Client: The target is a DUF985 domain-containing protein from Branchiostoma, with this sequence: MVISAGMYVAAIVTAERMDRNIVKTMNKSGFHQLVELYNMQKHPEGGWFKESFRSSVHFQTTEDIKDGTESAAATVCYYLLPEDVLSTWRRLTSDEIWLHQDGGCLKIHMIDANGVYSTAVLGSTLEHREAKYEVLVPAGVWGAAEVMYGGEFTLISCVVAPGRHGKLLNSKL

The starting minibinder has this sequence: MSDSGFLLSFDVEIDGKTYRADLIRFSGRRPRYQLFLIGKDEGGPEAFATVSEDPDKEYTKESDVRAEAERLLDRLLAELAE

The two are predicted to dock like this:
């Protein structure tokens, strides 16, 4: 080995700088890392989202015919909700399936067409006995959500069928 | 999960239409209270909501919860009048 003392010091400093950059990236909150990595957009209803899938299979609902539009068979979005942000009430004409992906449990509040209130917990059943990895919010049901105490964020996939048009039925946010 | 949920309900009339007003507690990091109005005869398509603006407030007495529902209703009615 013929490495001089100067070369050895330079190699150590270079490795330390690389480690500090890795540590800086790892020290960003998981929430901020996900927003940045997926280039997520702020959602009007609360939280952040990024569409990950839109079916190329299309059809027309009765409403589509009236509007001169088409519906994709399904869409999927990543949806990210931090602990201090409510996902406000929304009601879709499509079924919405919420699939837990990462982070804490999400409490979903529902009010059906008959005005009946209910809740569901979306998350790891291994961490919470009552949690489910998937929750259906049927067409016509009002849904709202919050990250449960102890979680910093919840990441989900939202499957919407027929696919999301950007039309929302909320009267007030 | 333990503290989130439906707290109270009452009817309110706005411009001759009857709504059910539900007060719901969201209990993530700190309690937040939302008043949610749904038309009784129209079953959900027409709805309004407003939420407490102070997420640090915590109400432990029933009278305080009722007072918050009343404050939220007043604010919602004012917003609708605009």
């Amino acid at each position: 080995m013929v490495i001089s003392a100067g070369m050895y010091v330079a190699a150590i400093v270079t490795a330390e700088r690389m480690d500090r950059n890795i540590v800086k990236t790892m020290n960003k909150s998981g929430f901020h890392q996900l927003v940045e990595l997926y280039n997520m957009q702020k959602h009007p209803e609360g939280g952040w989202f990024k569409e990950s899938f839109r079916s190329s299979v299309h059809f027309q609902t009765t409403e589509d015919i009236k509007d001169g539009t088409e519906s994709a068979a399904a869409t999927v979005c990543y949806y990210l909700l931090p602990e201090d942000v409510l996902s406000t009430w929304r009601r879709l004409t499509s079924d919405e399936i919420w699939l837990h992906q990462d982070g804490g449990c999400l409490k979903i509040h529902m009010i059906d067409a008959n005005g009946v209130y209910s809740t569901a917990v979306l998350g790891s059943t291994l961490e919470h006995r009552e949690a489910k990895y998937e929750v259906l919010v049927p067409a016509g049901v009002w849904g709202a959500a919050e990250v449960m105490y102890g979680g910093e964020f919840t990441l989900i996939s939202c499957v919407v069928a027929p696919g999301r048009h950007g039309k929302l039925l909320n009267s007030k946010l | 999960m333990s503290d989130s949920g439906f707290l109270l309900s009452f009817d309110v009339e706005i411009d001759g239409k009857t709504y059910r007003a539900d007060l719901i507690r969201f209990s993530g990091r700190r309690p937040r209270y939302q008043l949610f109005l749904i038309g009784k005869d129209e079953g959900g398509p027409e709805a309004f909501a407003t939420v407490s603006e102070d997420p640090d407030k915590e109400y432990t007495k029933e009278s305080d919860v009722r007072a918050e529902a009343e404050r939220l209703l007043d604010r919602l009615l004012a917003e609708l009048a605009e």

Where does it sit?

Consultant: Its strands and loops lie against target strands bearing His109, Ile111, Tyr117, Trp142 and Glu146, and a target loop bearing Glu83, Asp84, Leu86 and Trp89. None of these binders has been made or assayed, so all structures and binding effects are predictions. Each candidate is compared with the parent sequence, the best design up to that point.

Client: What comes of changing glutamine 34 to threonine, isoleucine 38 to valine and glycine 39 to proline, all in the binder's third strand?

Consultant: Predicted binding is about the same, so the parent sequence stays. Thr34 rests against target Trp89 where Gln34 makes a hydrogen bond, and the shorter Val38 loses target Ile111. New contacts may compensate, including a salt bridge from binder Arg30 to target Asp84.

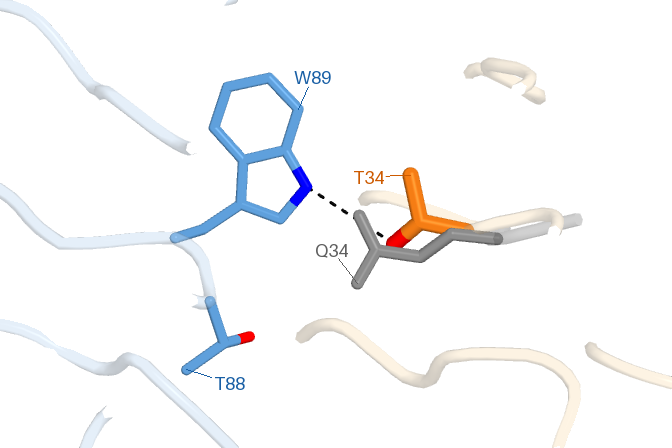
Glutamine 34 to threonine beside target Thr88 and Trp89, with the old side chain gray, the new one orange and target residues blue. These views use one predicted model apiece and draw its polar contacts as dashes; the text follows the consensus of the predictions, so the two can differ.

Client: And phenylalanine 26 to glutamine in the second strand, phenylalanine 36 to tryptophan in the third, and proline 45 to tyrosine in a loop?

Consultant: This candidate is expected to be a much weaker binder. In the parent sequence, Phe26 lies against target Leu86, His109 and Glu146, and Phe36 against target Trp89, Ile111 and Trp142. The candidate cannot be placed reliably, so disrupted aromatic packing is only a plausible cause.

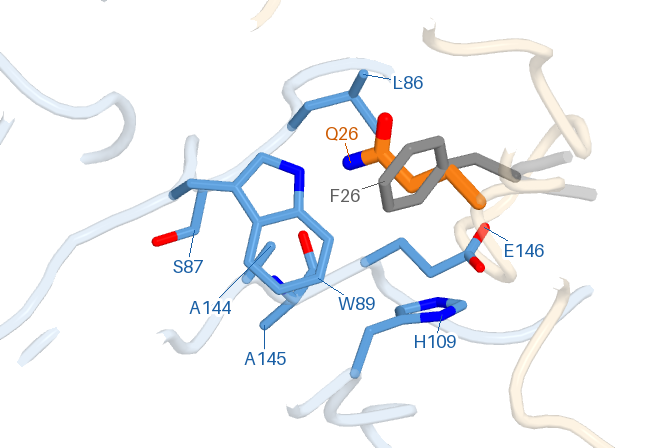
Phenylalanine 26 to glutamine, overlaid on the parent pose, near target Leu86, Trp89, His109 and Glu146.

Client: What about serine 4 to aspartate, in the opening loop, with phenylalanine 26 to lysine?

Consultant: The pair is predicted to impair binding severely, and no dependable pose emerges. Binder Ser4 normally hydrogen bonds to target Glu146, which an aspartate might repel, while lysine replaces a flat packing surface with a flexible, charged chain.

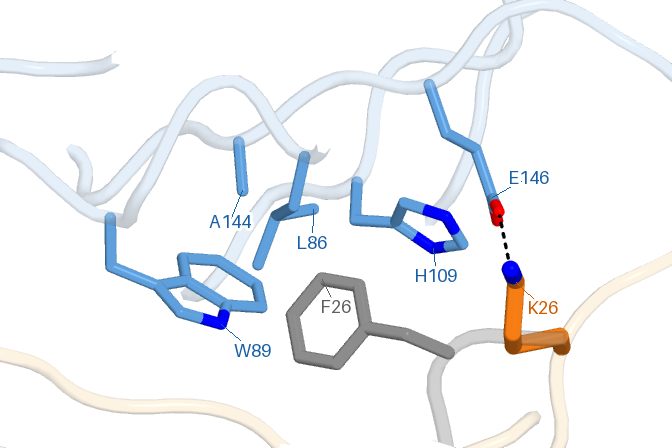
Phenylalanine 26 to lysine near target Leu86, Trp89, His109 and Glu146.

Client: How does serine 27 to threonine, in a loop, fare with alanine 49 to valine in the fourth strand?

Consultant: Expected affinity is essentially unchanged, and neither is kept. Binder residue 27 hydrogen bonds to target Glu146 through its backbone, which threonine does too. Neither alanine nor valine at 49 holds a steady contact here.

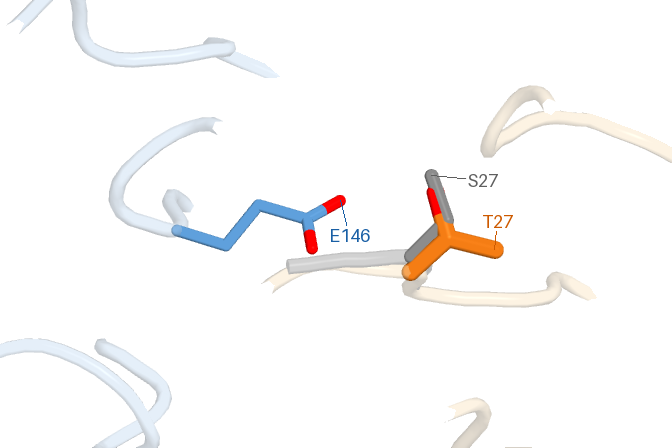
Serine 27 to threonine beside target Glu146.

Client: Suppose alanine 49 to valine comes with serine 27 to proline and, in the third strand, arginine 32 to glycine?

Consultant: That is a far poorer predicted binder, with no trustworthy placement. Proline has no backbone NH and restricts the loop, which could break the bond to target Glu146. Glycine removes the Arg32 side chain, which hydrogen bonds to the backbone of target Asp84 and leans on target Leu86. Either loss could matter.

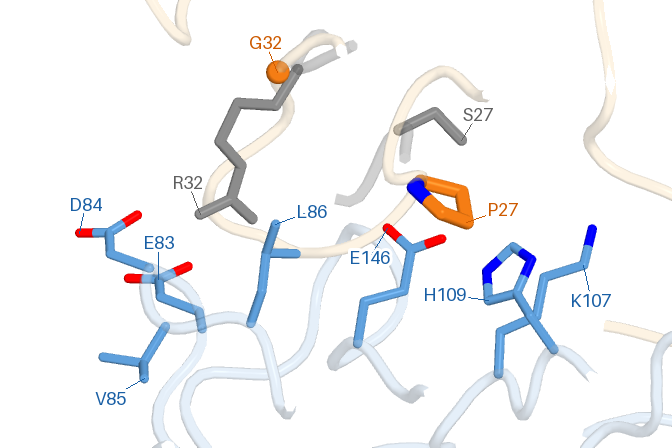
Arginine 32 to glycine and serine 27 to proline, overlaid on the parent pose, near target Asp84, Leu86 and Glu146.

Client: What about phenylalanine 6 to leucine in the first strand, with threonine 50 to isoleucine in the fourth?

Consultant: This candidate is predicted to bind more tightly and becomes the parent sequence. Leu6 meets target Tyr117 just as Phe6 does, and position 50 has no lasting target contact before or after. The contacts don't explain the gain.

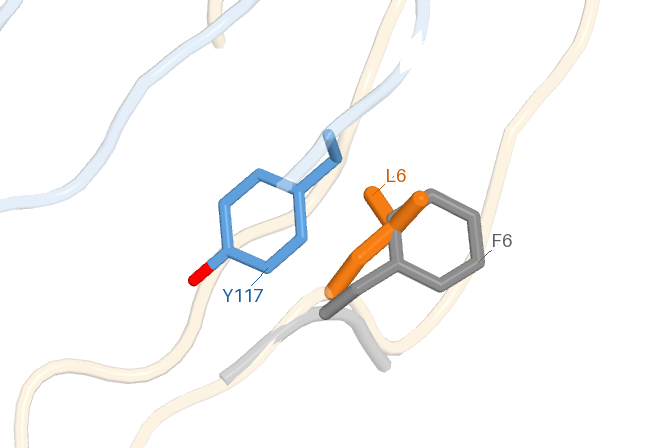
Phenylalanine 6 to leucine beside target Tyr117.

Client: And phenylalanine 26 to lysine, phenylalanine 36 to alanine and proline 45 to lysine?

Consultant: Together they are expected to reduce affinity sharply. The pose is uncertain, but the binder gives up the rings that cover target Leu86 and Trp89. Binder Pro45 also sits against target Arg91, where a lysine might be repelled.

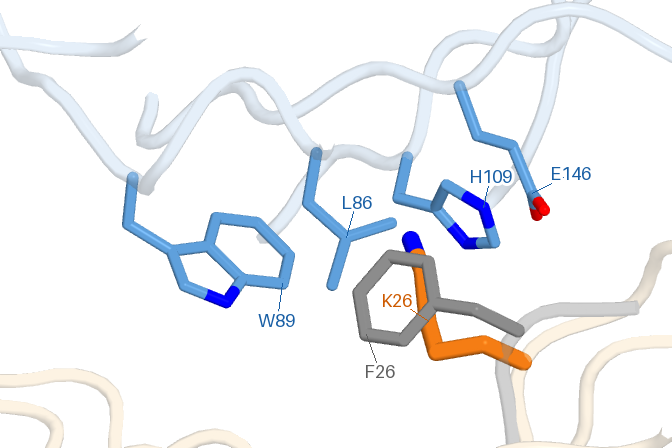
Phenylalanine 26 to lysine, overlaid on the parent pose, near target Leu86, Trp89, His109 and Glu146.

Client: In the fourth strand, what do glutamate 46 to alanine and alanine 47 to leucine do?

Consultant: They are predicted to impair binding. Binder Ala47 fits against target Trp142, whereas Leu47 loses that contact and Ala46 takes it up. Perhaps the space beside the indole ring suits only a small side chain.

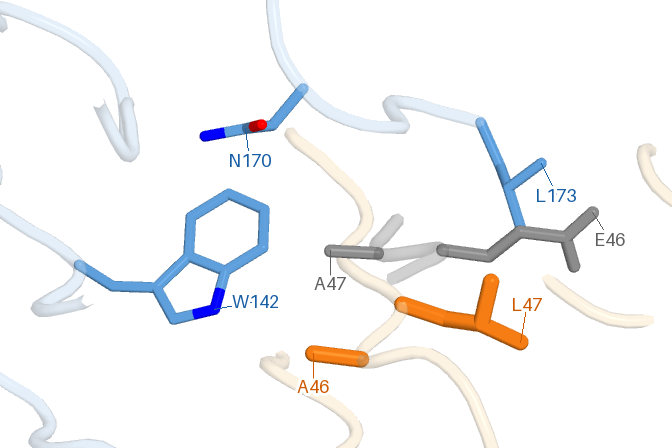
Alanine 47 to leucine and glutamate 46 to alanine near target Trp142, Asn170 and Leu173.

Client: How about leucine 6 to arginine, phenylalanine 36 to alanine and, in the second strand, arginine 20 to tyrosine?

Consultant: Predicted affinity holds level, so the parent sequence stands. Ala36 keeps target Trp89 but loses Ile111 and Trp142. Tyr20 hydrogen bonds to the target backbone at Asn114 instead of Gly115, while Arg6 bonds to Gly115 and still lies against Tyr117. These contacts may offset the missing ring, or Phe36 may be less important than it looks.

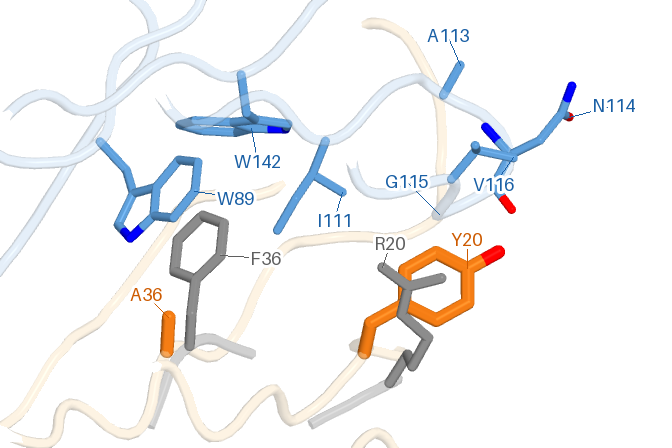
Arginine 20 to tyrosine and phenylalanine 36 to alanine near target Trp89, Ile111, Asn114, Gly115 and Trp142.

Client: What follows from phenylalanine 26 to leucine with isoleucine 38 to valine?

Consultant: The candidate is predicted to bind more weakly. Leu26 retains target Glu146 but loses Leu86 and His109, and Val38 again falls short of target Ile111. New hydrogen bonds elsewhere apparently fail to make up for the lost packing.

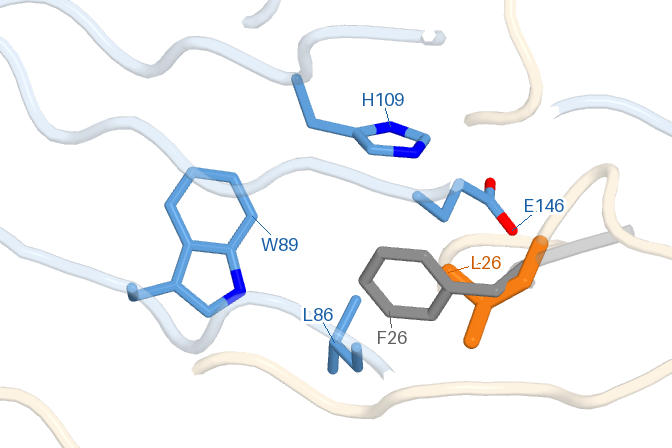
Phenylalanine 26 to leucine near target Leu86, Trp89, His109 and Glu146.

Client: And phenylalanine 26 to valine, with lysine 40 to proline in a loop?

Consultant: This one is expected to be a far weaker binder. Val26 also keeps only target Glu146, suggesting that hydrophobicity without the ring's reach is insufficient. Position 40 has no steady target contact either way, though proline could strain its loop.

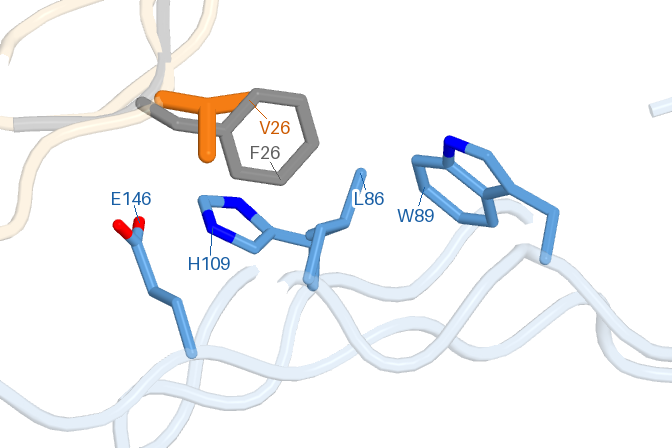
Phenylalanine 26 to valine near target Leu86, Trp89, His109 and Glu146.

Client: What about leucine 6 to tyrosine with arginine 32 to methionine?

Consultant: These mutations are expected to reduce affinity. Tyr6 preserves the contact with target Tyr117, but Met32 cannot donate arginine's hydrogen bond to the backbone of target Asp84 and only grazes Leu86. That is the more visible loss, although tyrosine may contribute.

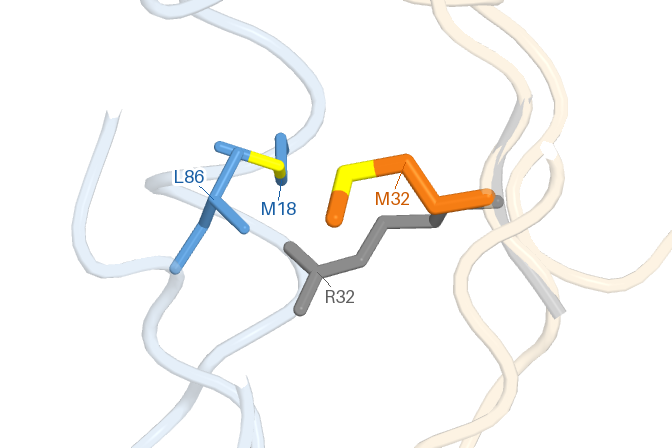
Arginine 32 to methionine, with the parent overlaid on the candidate's pose, near target Met18 and Leu86.

Client: Suppose we return leucine 6 to phenylalanine and change proline 45 to leucine?

Consultant: The result is a poorer predicted binder. Phe6 still meets target Tyr117, while Leu45 trades proline's packing against target Arg91 for glancing contact with Arg91 and Trp142. The loop change and the reversal cannot be separated.

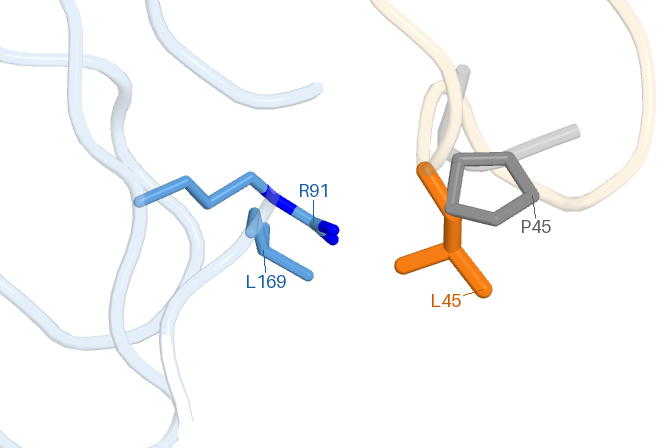
Proline 45 to leucine near target Arg91 and Leu169.

Client: How do the loop mutations glycine 28 to serine and proline 45 to glutamate fare with alanine 49 to valine?

Consultant: They are expected to enhance affinity, and all enter the parent sequence. Ser28 keeps the backbone hydrogen bond to target Glu146 and adds packing against it. Glu45 lies against target Arg91, a plausible charge match although no salt bridge appears, and Val49 just brushes target Trp89. The pose also shifts: binder Ser4 bonds to target Lys107 and Phe26 reaches target Trp89, while Arg20 loses its bond to target Gly115. No single mutation can take the credit.

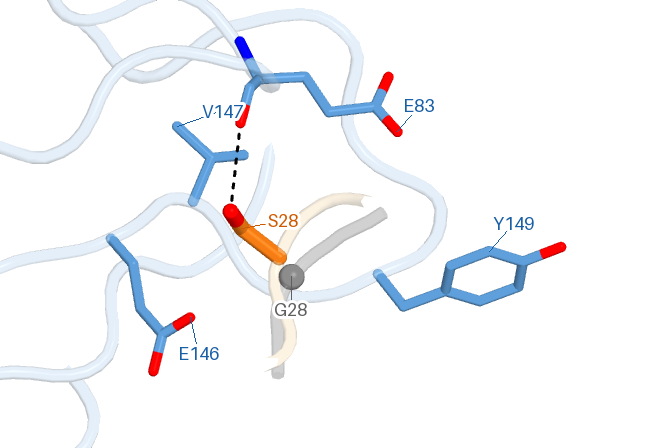
Glycine 28 to serine near target Glu83, Glu146, Val147 and Tyr149.

Client: And lysine 40 to leucine with aspartate 54 to lysine, both in loops?

Consultant: This pair is predicted to improve binding, and both are carried forward. Leu40 skims target Asn114 and Gly115, Lys54 has no steady target partner, and binder Arg20 regains its hydrogen bond to the Gly115 backbone. Such light direct contact explains little, so the effect may be indirect.

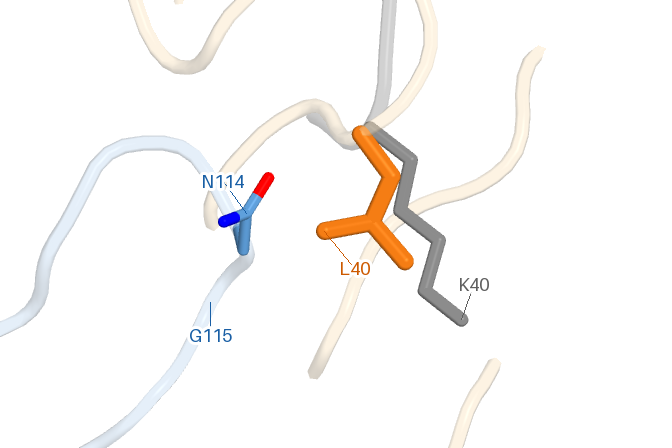
Lysine 40 to leucine beside target Asn114 and Gly115.

Client: What about arginine 32 to histidine, isoleucine 38 to threonine and leucine 40 to tyrosine?

Consultant: That candidate is predicted to bind much more weakly. His32 touches target Leu86 but lacks the bond to Asp84. The smaller, polar Thr38 gives up target Ile111 and Trp142, and Tyr40 finds no stable partner. Binder Arg20 and Gly44 lose hydrogen bonds too, and gains such as a salt bridge from Glu46 to target Arg91 seem not to compensate.

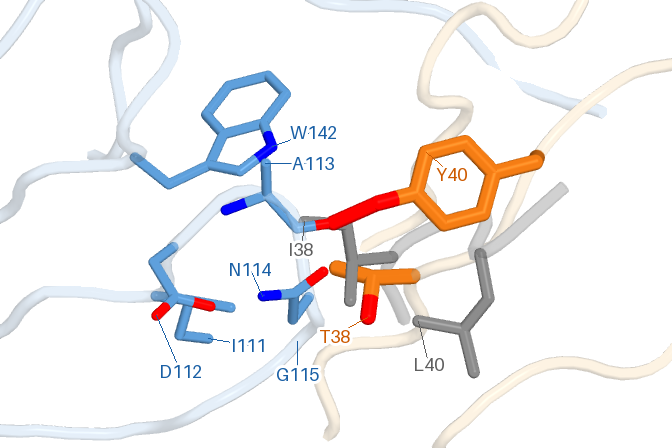
Isoleucine 38 to threonine and leucine 40 to tyrosine near target Ile111, Asn114, Gly115 and Trp142.

Client: And serine 27 to threonine with glycine 39 to asparagine?

Consultant: Predicted binding hardly moves, so neither is adopted. Thr27 again preserves the backbone bond to target Glu146, and position 39 still makes no steady contact. Binder Phe26 loses touch with target Trp89 at no evident cost.

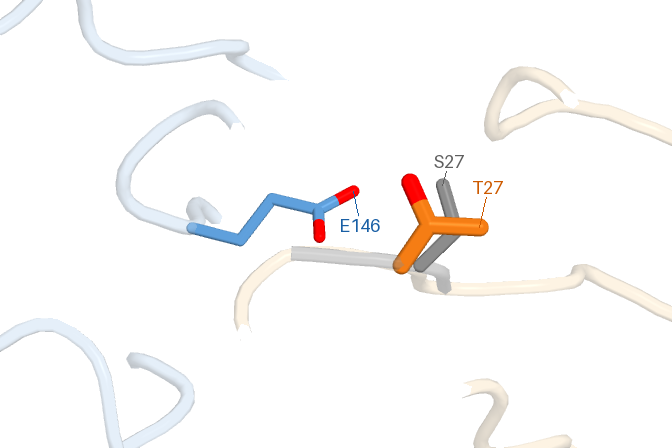
Serine 27 to threonine next to target Glu146.

Client: Which design is best overall?

Consultant: It combines phenylalanine 6 to leucine, glycine 28 to serine, lysine 40 to leucine, proline 45 to glutamate, alanine 49 to valine, threonine 50 to isoleucine and aspartate 54 to lysine. It is expected to be a far stronger binder than the start, and its interface is modelled with confidence.

Its sequence is: MSDSGLLLSFDVEIDGKTYRADLIRFSSRRPRYQLFLIGLDEGGEEAFVIVSEKPDKEYTKESDVRAEAERLLDRLLAELAE

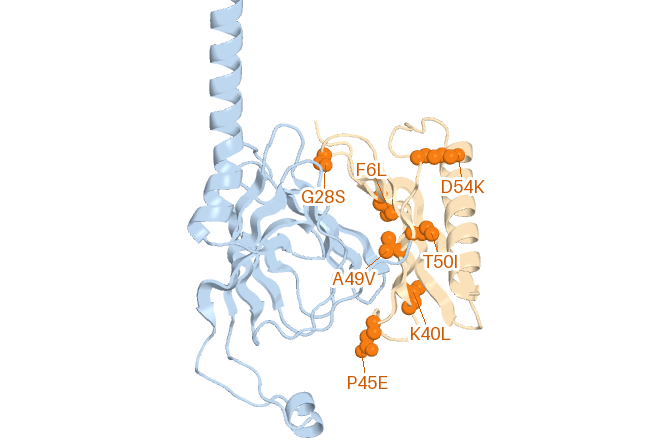
The final complex, with the target pale blue, the binder pale orange and side chains that differ from the start as orange spheres.

Client: So what does this target want from a binder?

Consultant: The predictions favor a hydrophobic strand face with polar edges. Binder Phe26 spans target Leu86, Trp89, His109 and Glu146, and every candidate replacing it fares worse, though each carries other mutations too. Binder Ile24, Phe36 and Ile38 together cover target Trp89, Ile111, Tyr117 and Trp142, with Leu6 also on Tyr117 and a small Ala47 against Trp142. Positions 36 and 38 tolerate smaller residues in some combinations.

At the edges, the favored design holds target Glu146 through binder Ser4 and the backbone of Ser27 and Ser28. Binder Arg29 pairs with target Glu83, Arg20 and Arg32 hydrogen bond to the target backbone, and Glu45 lies beside target Arg91.

The predictions argue most consistently against losing the ring at binder position 26, then against replacing Arg32. More tentatively, since the mutations come in groups, they disfavor aspartate at 4, proline at 27, a polar residue at 38 and bulk at 47.